# Shaping a nanobody against a clostridial Vgr-related protein

The target is a putative Vgr-related protein from Clostridia, and the sequence here may be just one of its domains. The binder is a 119-residue nanobody, modelled against a site of helices and loops that mixes hydrophobic and charged side chains.

Target sequence: MNELDKIKAGRFIKNNGRVLRTINILRYKYAKLTDTQYALDDMPENEMLDSVNYLTESEYIQLRDISSKTPATLADCEVDQLEAKLTDKGIKLLSGRLKDELVDI

Starting nanobody: EVQLLESGGGEVQPGGSLRLSCAASGFTISSYPMSWYRQAPGKQREWVSHIILGGLTYYAESVKGRFTISRDNAKNTLYLQMSSLRAEDTAVYYCARYEYVGGRLLHVWGQGTLVTVKP

Folding the sequences together gives this model.
């Protein structure tokens, strides 16, 4: 893994923690992903969405369509149609009861 | 033209191993995040594994510790090493390139390769 690859990996790990904590700060209820995006205005959209995808597939957050309130994915919906909530697993990760080397808490 | 071609599927006994290959053309595999998905009969396509920019890998809980994603940049090929195979691993396996465009996740899919785990 070259130096650029190490930098990208480190940034992904930091972003995962930042996105998770931001969703948590906004509330334990469903919060719009655009609110997270506003809070993290220094993070490029593609990097935020890469972290949202990781956190969703790792089951630390769950996504739903804002209008229908049904489960949704980034493949199905644009970011402005989605809201996120921490799962029990995501709460355990934030509290340190669960560890993930790909998430910098 | 962007293409992904999976191979290496087949029949295997429980506890066995297979290595799936995905030959990429029309792009450089190391420039995109890549993944494996699978679809069992009558079920929705499910995520199996990712390799992201920077070379980090991560896995669905159901395959963690049994499957390994990797790539060979010189051959422009993605791999999925599967071991300790179980009946529930029976599915068509798909290679995918993904990227985010306009706030959506977009995939380029391969054709799939069938893995059957027989009793």
């Amino acid at each position: 893994m070259n130096e650029l690859d190490k930098i990208k990996a480190g940034r992904f790990i930091k972003n995962n923690g930042r996105v998770l904590r931001t969703i948590n700060i906004l509330r334990y209820k469903y919060a719009k992903l655009t609110d997270t995006q506003y809070a993290l205005d220094d993070m490029p959209e593609n990097e935020m969405l890469d972290s949202v995808n990781y956190l969703t597939e790792s089951e630390y957050i769950q996504l739903r369509d804002i209008s229908s309130k049904t489960p949704a994915t980034l493949a199905d919906c644009e970011v402005d149609q989605l809201e996120a909530k921490l799962t029990d697993k995501g709460i355990k990760l934030l509290s340190g009861r669960l560890k993930d080397e790909l998430v910098d808490i | 033209e962007v293409q992904l071609l999976e191979s290496g599927g087949g029949e295997v006994q429980p506890g066995g191993s297979l290595r799936l290959s995905c030959a990429a053309s029309g792009f450089t595999i190391s420039s995109y995040p890549m993944s494996w998905y699978r679809q069992a009969p009558g079920k929705q396509r499910e995520w199996v594994s990712h390799i992201i920019l920077g070379g980090l890998t991560y896995y669905a809980e159901s395959v963690k510790g049994r499957f390994t994603i990797s790539r060979d940049n010189a051959k422009n090929t993605l791999y999925l090493q599967m071991s300790s195979l179980r009946a529930e691993d029976t599915a068509v396996y798909y290679c995918a390139r993904y990227e985010y465009v306009g706030g959506r996740l977009l995939h380029v899919w391969g054709q799939g390769t069938l893995v059957t785990v027989k009793p």

Residues are numbered sequentially along each chain, not by an antibody scheme. At the start, the nanobody's CDR2 loop gathers I52, L56 and Y58 around the target's F12, while its H50 and framework W47 hydrogen-bond to the target's E57. In CDR3, Y100 lies against the target's L49 and D50, and residues 103 to 105 follow the target loop running from L74 to V79.

Each design makes one or more swaps in the baseline, meaning the best design so far. All structures and effects come from a prediction model, and real binding may differ.

## 1. T57→L + L105→F

This pair is predicted to impair binding. In the baseline, T57 only grazes the target's L102, whereas L105 rests on the target's L74 and A75 and forms a backbone hydrogen bond with L74. The model cannot place the new design reliably. Phenylalanine may be too bulky beside that loop, but either swap could be responsible, and both are dropped.

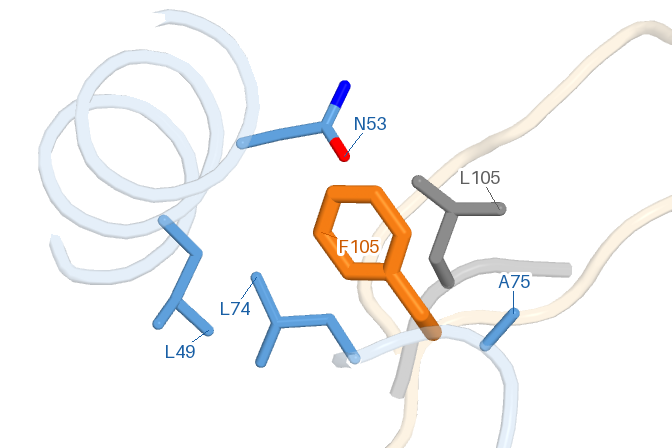
The L105→F swap, with the old side chain in gray, the new one in orange, and target residues L49, N53, L74 and A75 in blue. Here and below, any dashes link polar atoms that lie close in one sampled model; the text counts only contacts that most of the models share.

## 2. Y100→L

By the model, this design is far less likely to bind. Y100 lies against the target's L49 and D50 and hydrogen-bonds to the L49 backbone; with leucine, no dependable complex emerges. Leucine is hydrophobic but lacks the flat ring and hydroxyl that probably suit this partly polar surface. Tyrosine stays.

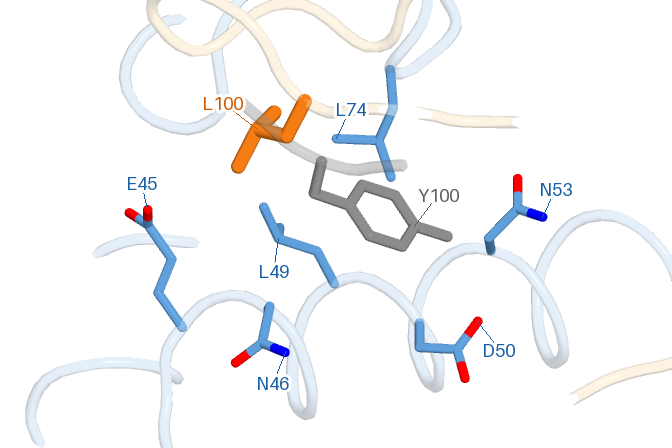
Y100→L laid onto the baseline's pose, near target residues including L49, D50 and N53.

## 3. L53→G + G54→P

Together, these swaps are predicted to impair binding severely, and neither is kept. L53 and G54 have only faint contact with the target's K8, and G54 with its D5, yet the new design's placement is uncertain. The cause may be loop shape: glycine loosens a backbone and proline restricts it, so the pair could distort CDR2.

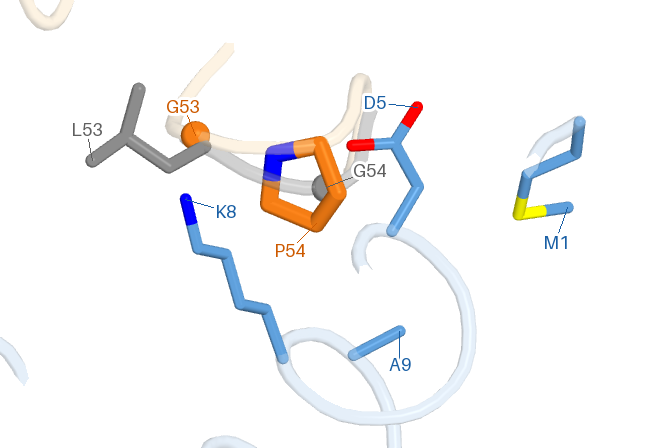
L53→G + G54→P beside the target's M1, D5, K8 and A9.

## 4. T57→I

Predicted binding is essentially unchanged. Isoleucine skims the target's L102 just as threonine does. Both branch close to the backbone, and trading a hydroxyl for extra hydrocarbon seems to matter little with so little contact. The baseline keeps T57.

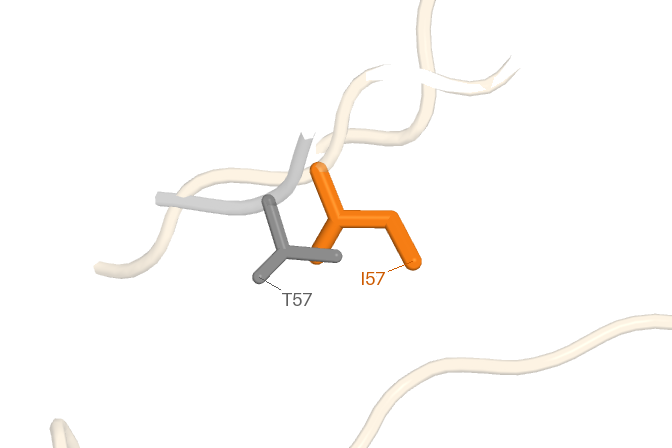
T57→I, with no target residue near enough to draw.

## 5. Y100→I

Isoleucine makes the nanobody less likely to bind, by the model. Tyrosine's contacts with the target's L49 and D50 give way to an uncertain arrangement. The penalty is milder than with leucine, but it again suggests that hydrophobicity alone is insufficient here. The starting design remains the baseline.

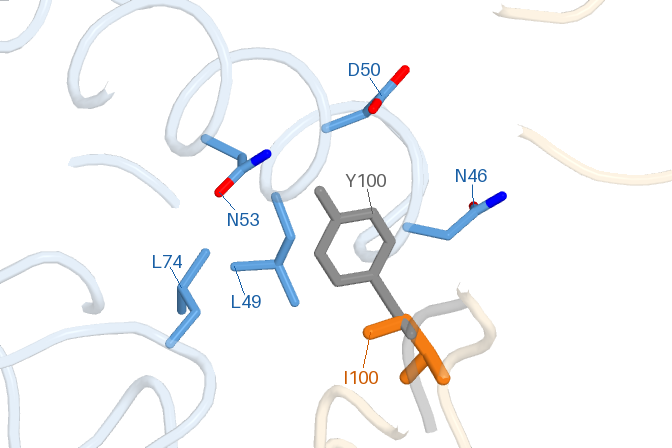
Y100→I superimposed on the baseline's pose, with the target's N46, L49, D50, N53 and L74.

## 6. Y98→Q

This swap is predicted to improve binding, and it enters the baseline. In CDR3, Y98 brushes the target's D50, while glutamine brushes the target's N53 instead. A smaller, flexible polar group may sit more comfortably by these polar residues. The contacts do not really explain the gain, however, especially as the nanobody's Y100 loses its hydrogen bond to the target's L49 backbone.

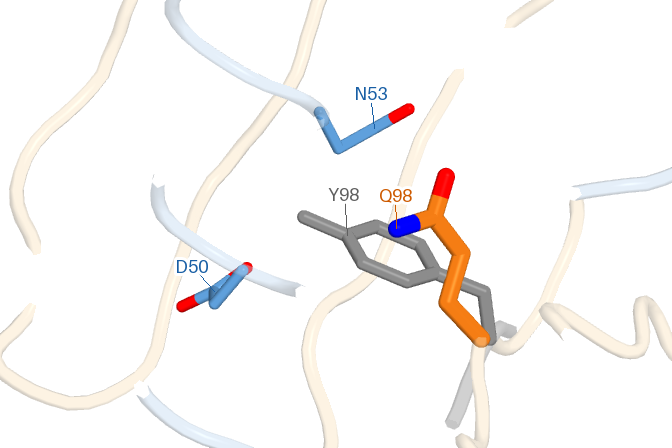
Y98→Q next to the target's D50 and N53.

## 7. P33→S

The model finds this design more likely to bind. P33, in CDR1, has no consistent target contact, whereas serine just reaches the target's D50. The nanobody's Y100 also recovers its hydrogen bond to the target's L49 backbone. Removing a rigid proline may help the neighboring loops settle. S33 is carried forward with Q98.

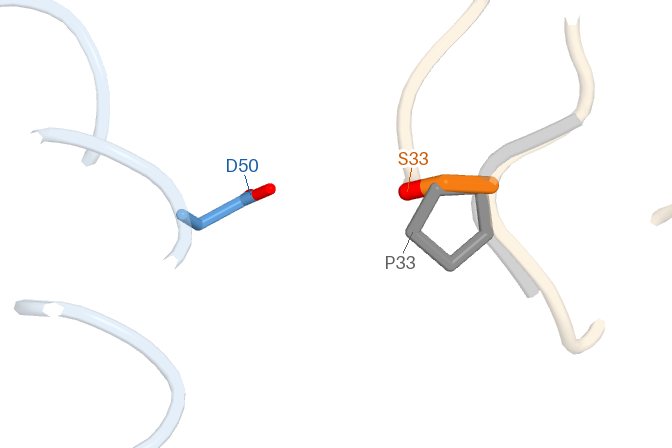
P33→S and the target's D50.

## 8. Y58→W

Tryptophan leaves predicted binding about where it was. Both residues sit against the target's F12, Y54 and L102 and hydrogen-bond to its E57. The position appears to accept either aromatic side chain, with no benefit from the larger one, so Y58 remains.

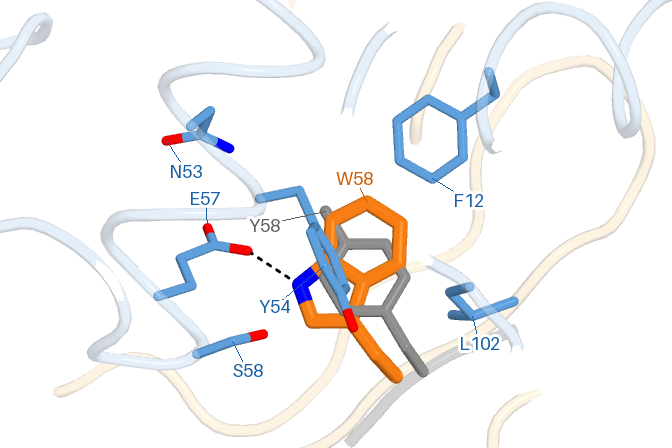
Y58→W among target residues including F12, Y54, E57 and L102.

## 9. H107→Y

The swap is predicted to impair binding. H107, in CDR3, scarcely meets the target's A75, while tyrosine packs against it. Closer contact evidently need not help, and the contacts leave the decline unexplained. The baseline retains histidine.

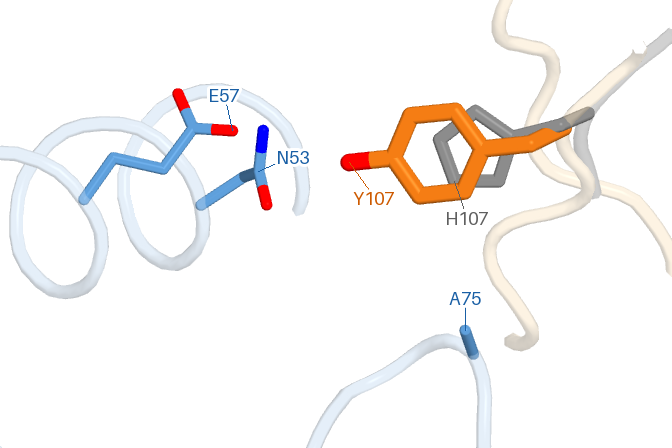
H107→Y with the target's N53, E57 and A75.

## 10. S31→D + G54→Q

With both swaps, the nanobody is more likely to bind, by the model. Position 31 has no lasting target contact before or after. G54 only grazes the target's M1, D5 and K8, but glutamine settles against K8, whose long side chain offers a surface to lean on.

Elsewhere, the nanobody's Y58 trades packing on the target's F12 for packing on its E57, and Y100 no longer rests on the target's N46. The K8 contact is a plausible source of the gain, but neither swap is tested alone. Both join the baseline.

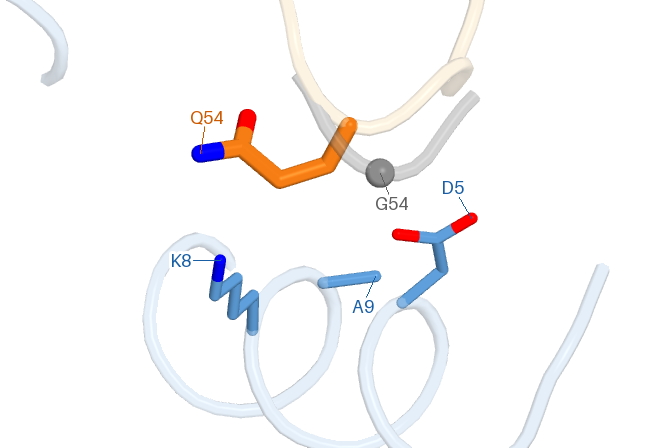
G54→Q beside the target's D5, K8 and A9.

## 11. L105→D

Aspartate is predicted to impair binding greatly and is discarded. L105 packs against the target's L74, with a hydrogen bond joining their backbones; after the swap, the model finds no convincing placement. Aspartate could in principle make the same backbone bond, so the likelier problem is a negative charge facing a hydrophobic residue in an acidic loop.

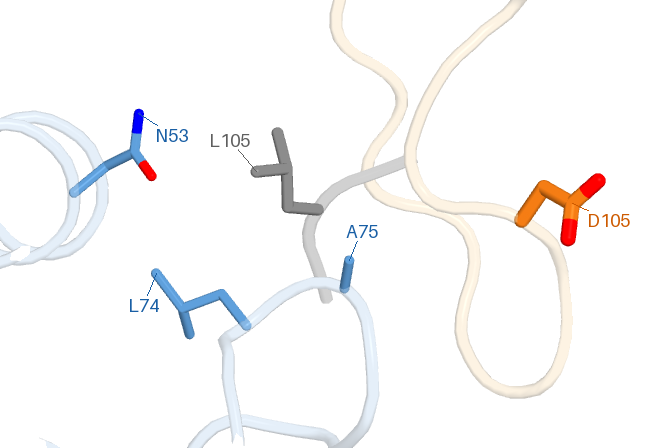
L105→D overlaid on the baseline's pose, near the target's N53, L74 and A75.

## 12. L56→W

By the model, binding becomes less likely. L56 nestles against the target's A9, F12, I13 and L102. Tryptophan keeps those partners and adds a hydrogen bond to the A9 backbone, while the nanobody's Y100 regains packing on the target's N46. These gains do not account for the result, though the large ring may fit the hydrophobic patch awkwardly. Leucine stays.

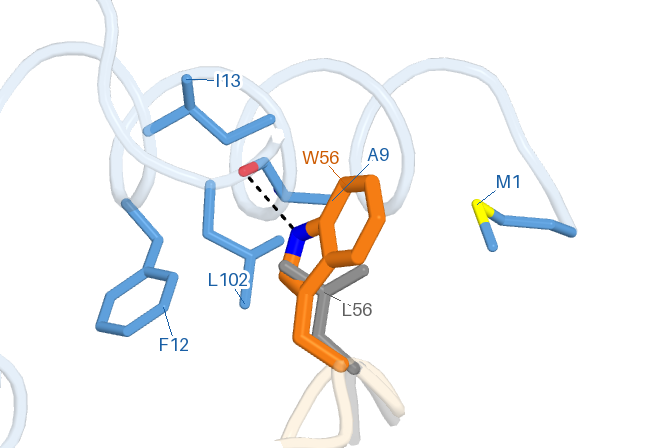
L56→W with the target's M1, A9, F12, I13 and L102.

## 13. H50→Y + L56→T

This combination is predicted to impair binding sharply. H50 hydrogen-bonds to the target's E57, but tyrosine merely brushes the target's D50 and N53. The shorter threonine at position 56 still covers the target's F12 and L102, but loses A9 and I13.

The nanobody's Y58 returns to the target's F12 and gives up its packing and hydrogen bond with E57. A salt bridge between framework E61 and the target's K89 also disappears. Both polar and hydrophobic losses probably contribute, although the swaps' effects cannot be separated. Neither is kept.

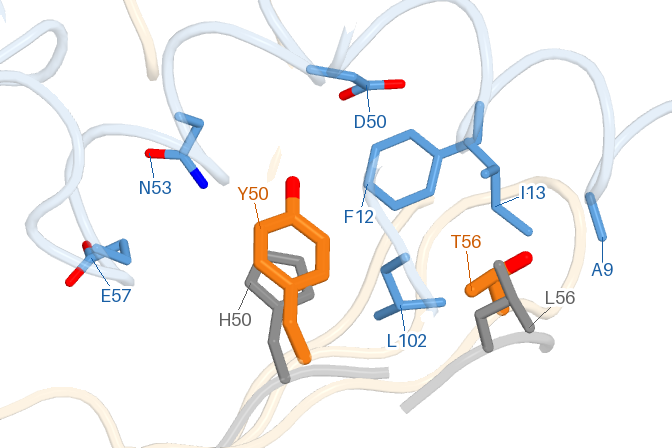
H50→Y + L56→T amid target residues including A9, F12, I13, D50 and E57.

## 14. I52→G

Glycine leaves the design far less likely to bind, by the model. I52 leans on the target's F12, whereas glycine makes only a glancing contact with the target's D50. The nanobody shifts, losing W47's packing and H50's hydrogen bond at the target's E57, along with Q54's packing on the target's K8. Isoleucine seems to brace the wider interface, and it is retained.

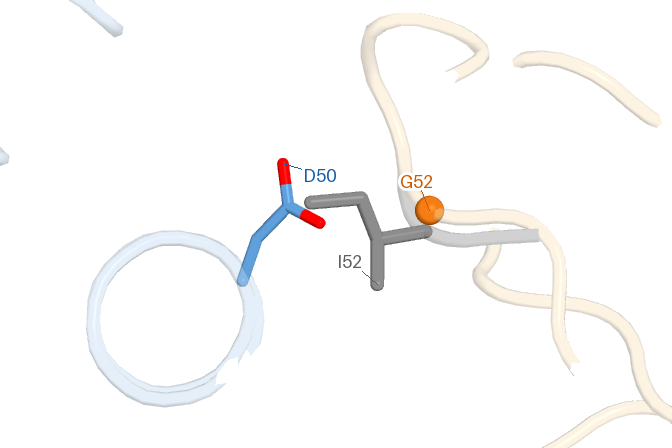
I52→G near the target's D50, with the old nanobody laid onto the new pose.

## 15. T57→M

The model sees no appreciable change in binding. Despite its longer reach, methionine only skims the target's L102, as threonine does. This side chain probably lies outside the main interface, and the baseline stands.

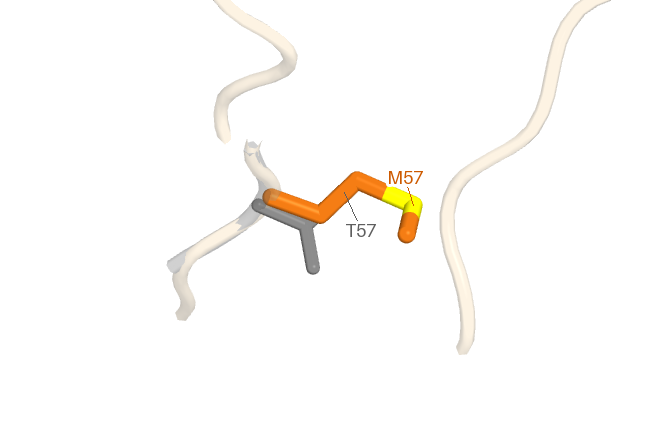
T57→M, with no target residue within drawing distance.

## 16. Y100→D

This swap is predicted to impair binding heavily. In the current baseline, Y100 covers the target's L49 and D50 and hydrogen-bonds to D50; the aspartate design has no reliable placement. As with leucine and isoleucine, losing the ring and hydroxyl probably hurts, and repulsion from the target's D50 may add to the cost. Tyrosine is kept.

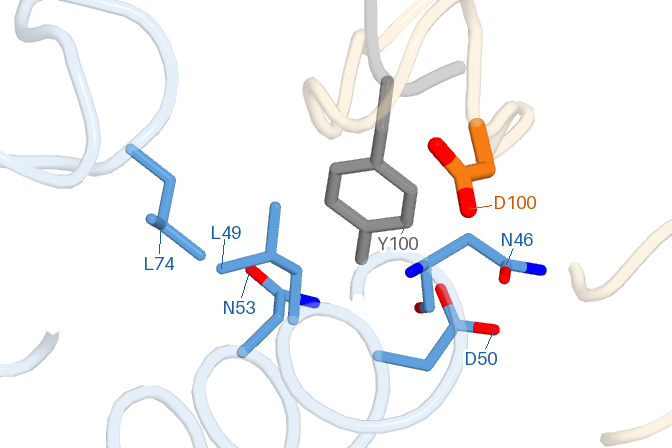
Y100→D alongside the target's N46, L49, D50, N53 and L74.

## 17. I52→W + G103→K

The pair makes binding much less likely, by the model, and is not adopted. In the baseline, I52 contacts the target's F12, and G103 forms a backbone hydrogen bond with the target's V79. The new complex is too uncertain to interpret. Tryptophan might crowd F12, or lysine might disfavor a backbone shape that glycine allows, but this design cannot tell those possibilities apart.

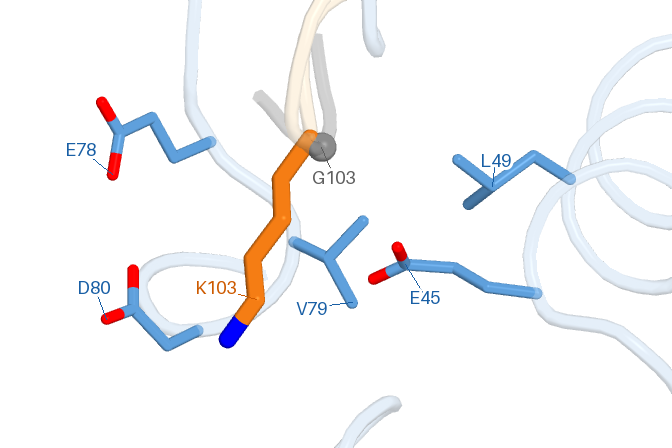
G103→K near the target's E45, L49, E78, V79 and D80.

## The resulting nanobody

The best design carries S31→D + P33→S + G54→Q + Y98→Q. By the model, it is far more likely to bind than the starting nanobody, although confidence in its interface is only moderate.

Final sequence: EVQLLESGGGEVQPGGSLRLSCAASGFTISDYSMSWYRQAPGKQREWVSHIILQGLTYYAESVKGRFTISRDNAKNTLYLQMSSLRAEDTAVYYCARQEYVGGRLLHVWGQGTLVTVKP

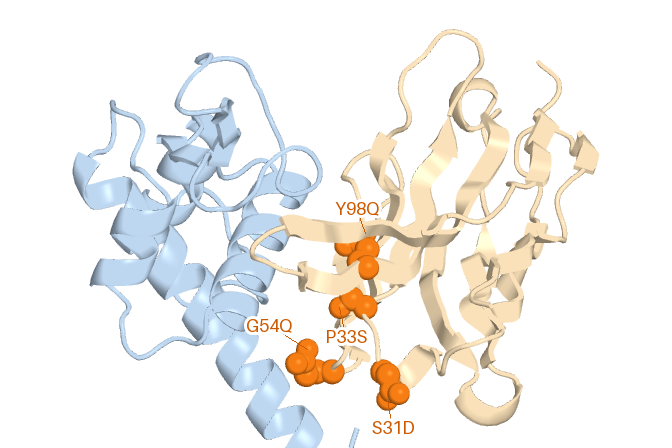
The final complex, with the target in pale blue, the nanobody in pale orange, and side chains that differ from the start as orange spheres.

## What this target wants from a binder

The predictions favor medium-sized hydrophobic side chains at nanobody positions 52 and 56, with isoleucine on the target's F12 and leucine across its A9, F12, I13 and L102. Nearby, the target's E57 is met by packing from W47 and hydrogen bonds from H50 and an aromatic residue at 58, either tyrosine or tryptophan. The nanobody's acidic E61 pairs with the target's K89.

In CDR3, they favor tyrosine at 100 against the target's L49 and D50. The nanobody's G103, R104 and L105 hydrogen-bond to the backbone of the target's L74 to V79 loop, with leucine adding hydrophobic packing.

The predicted gains come from polar residues at positions that begin with little or no contact: glutamine at 98, serine at 33, and glutamine at 54 together with aspartate at 31. Position 57 tolerates isoleucine or methionine without benefit.

The model disfavors aspartate at 100 or 105, aliphatic replacements for Y100, glycine at 52, tryptophan at 56, tyrosine at 107, and a glycine-proline pair at 53 and 54. Overall, the predictions favor preserving the central contacts and adjusting their polar surroundings.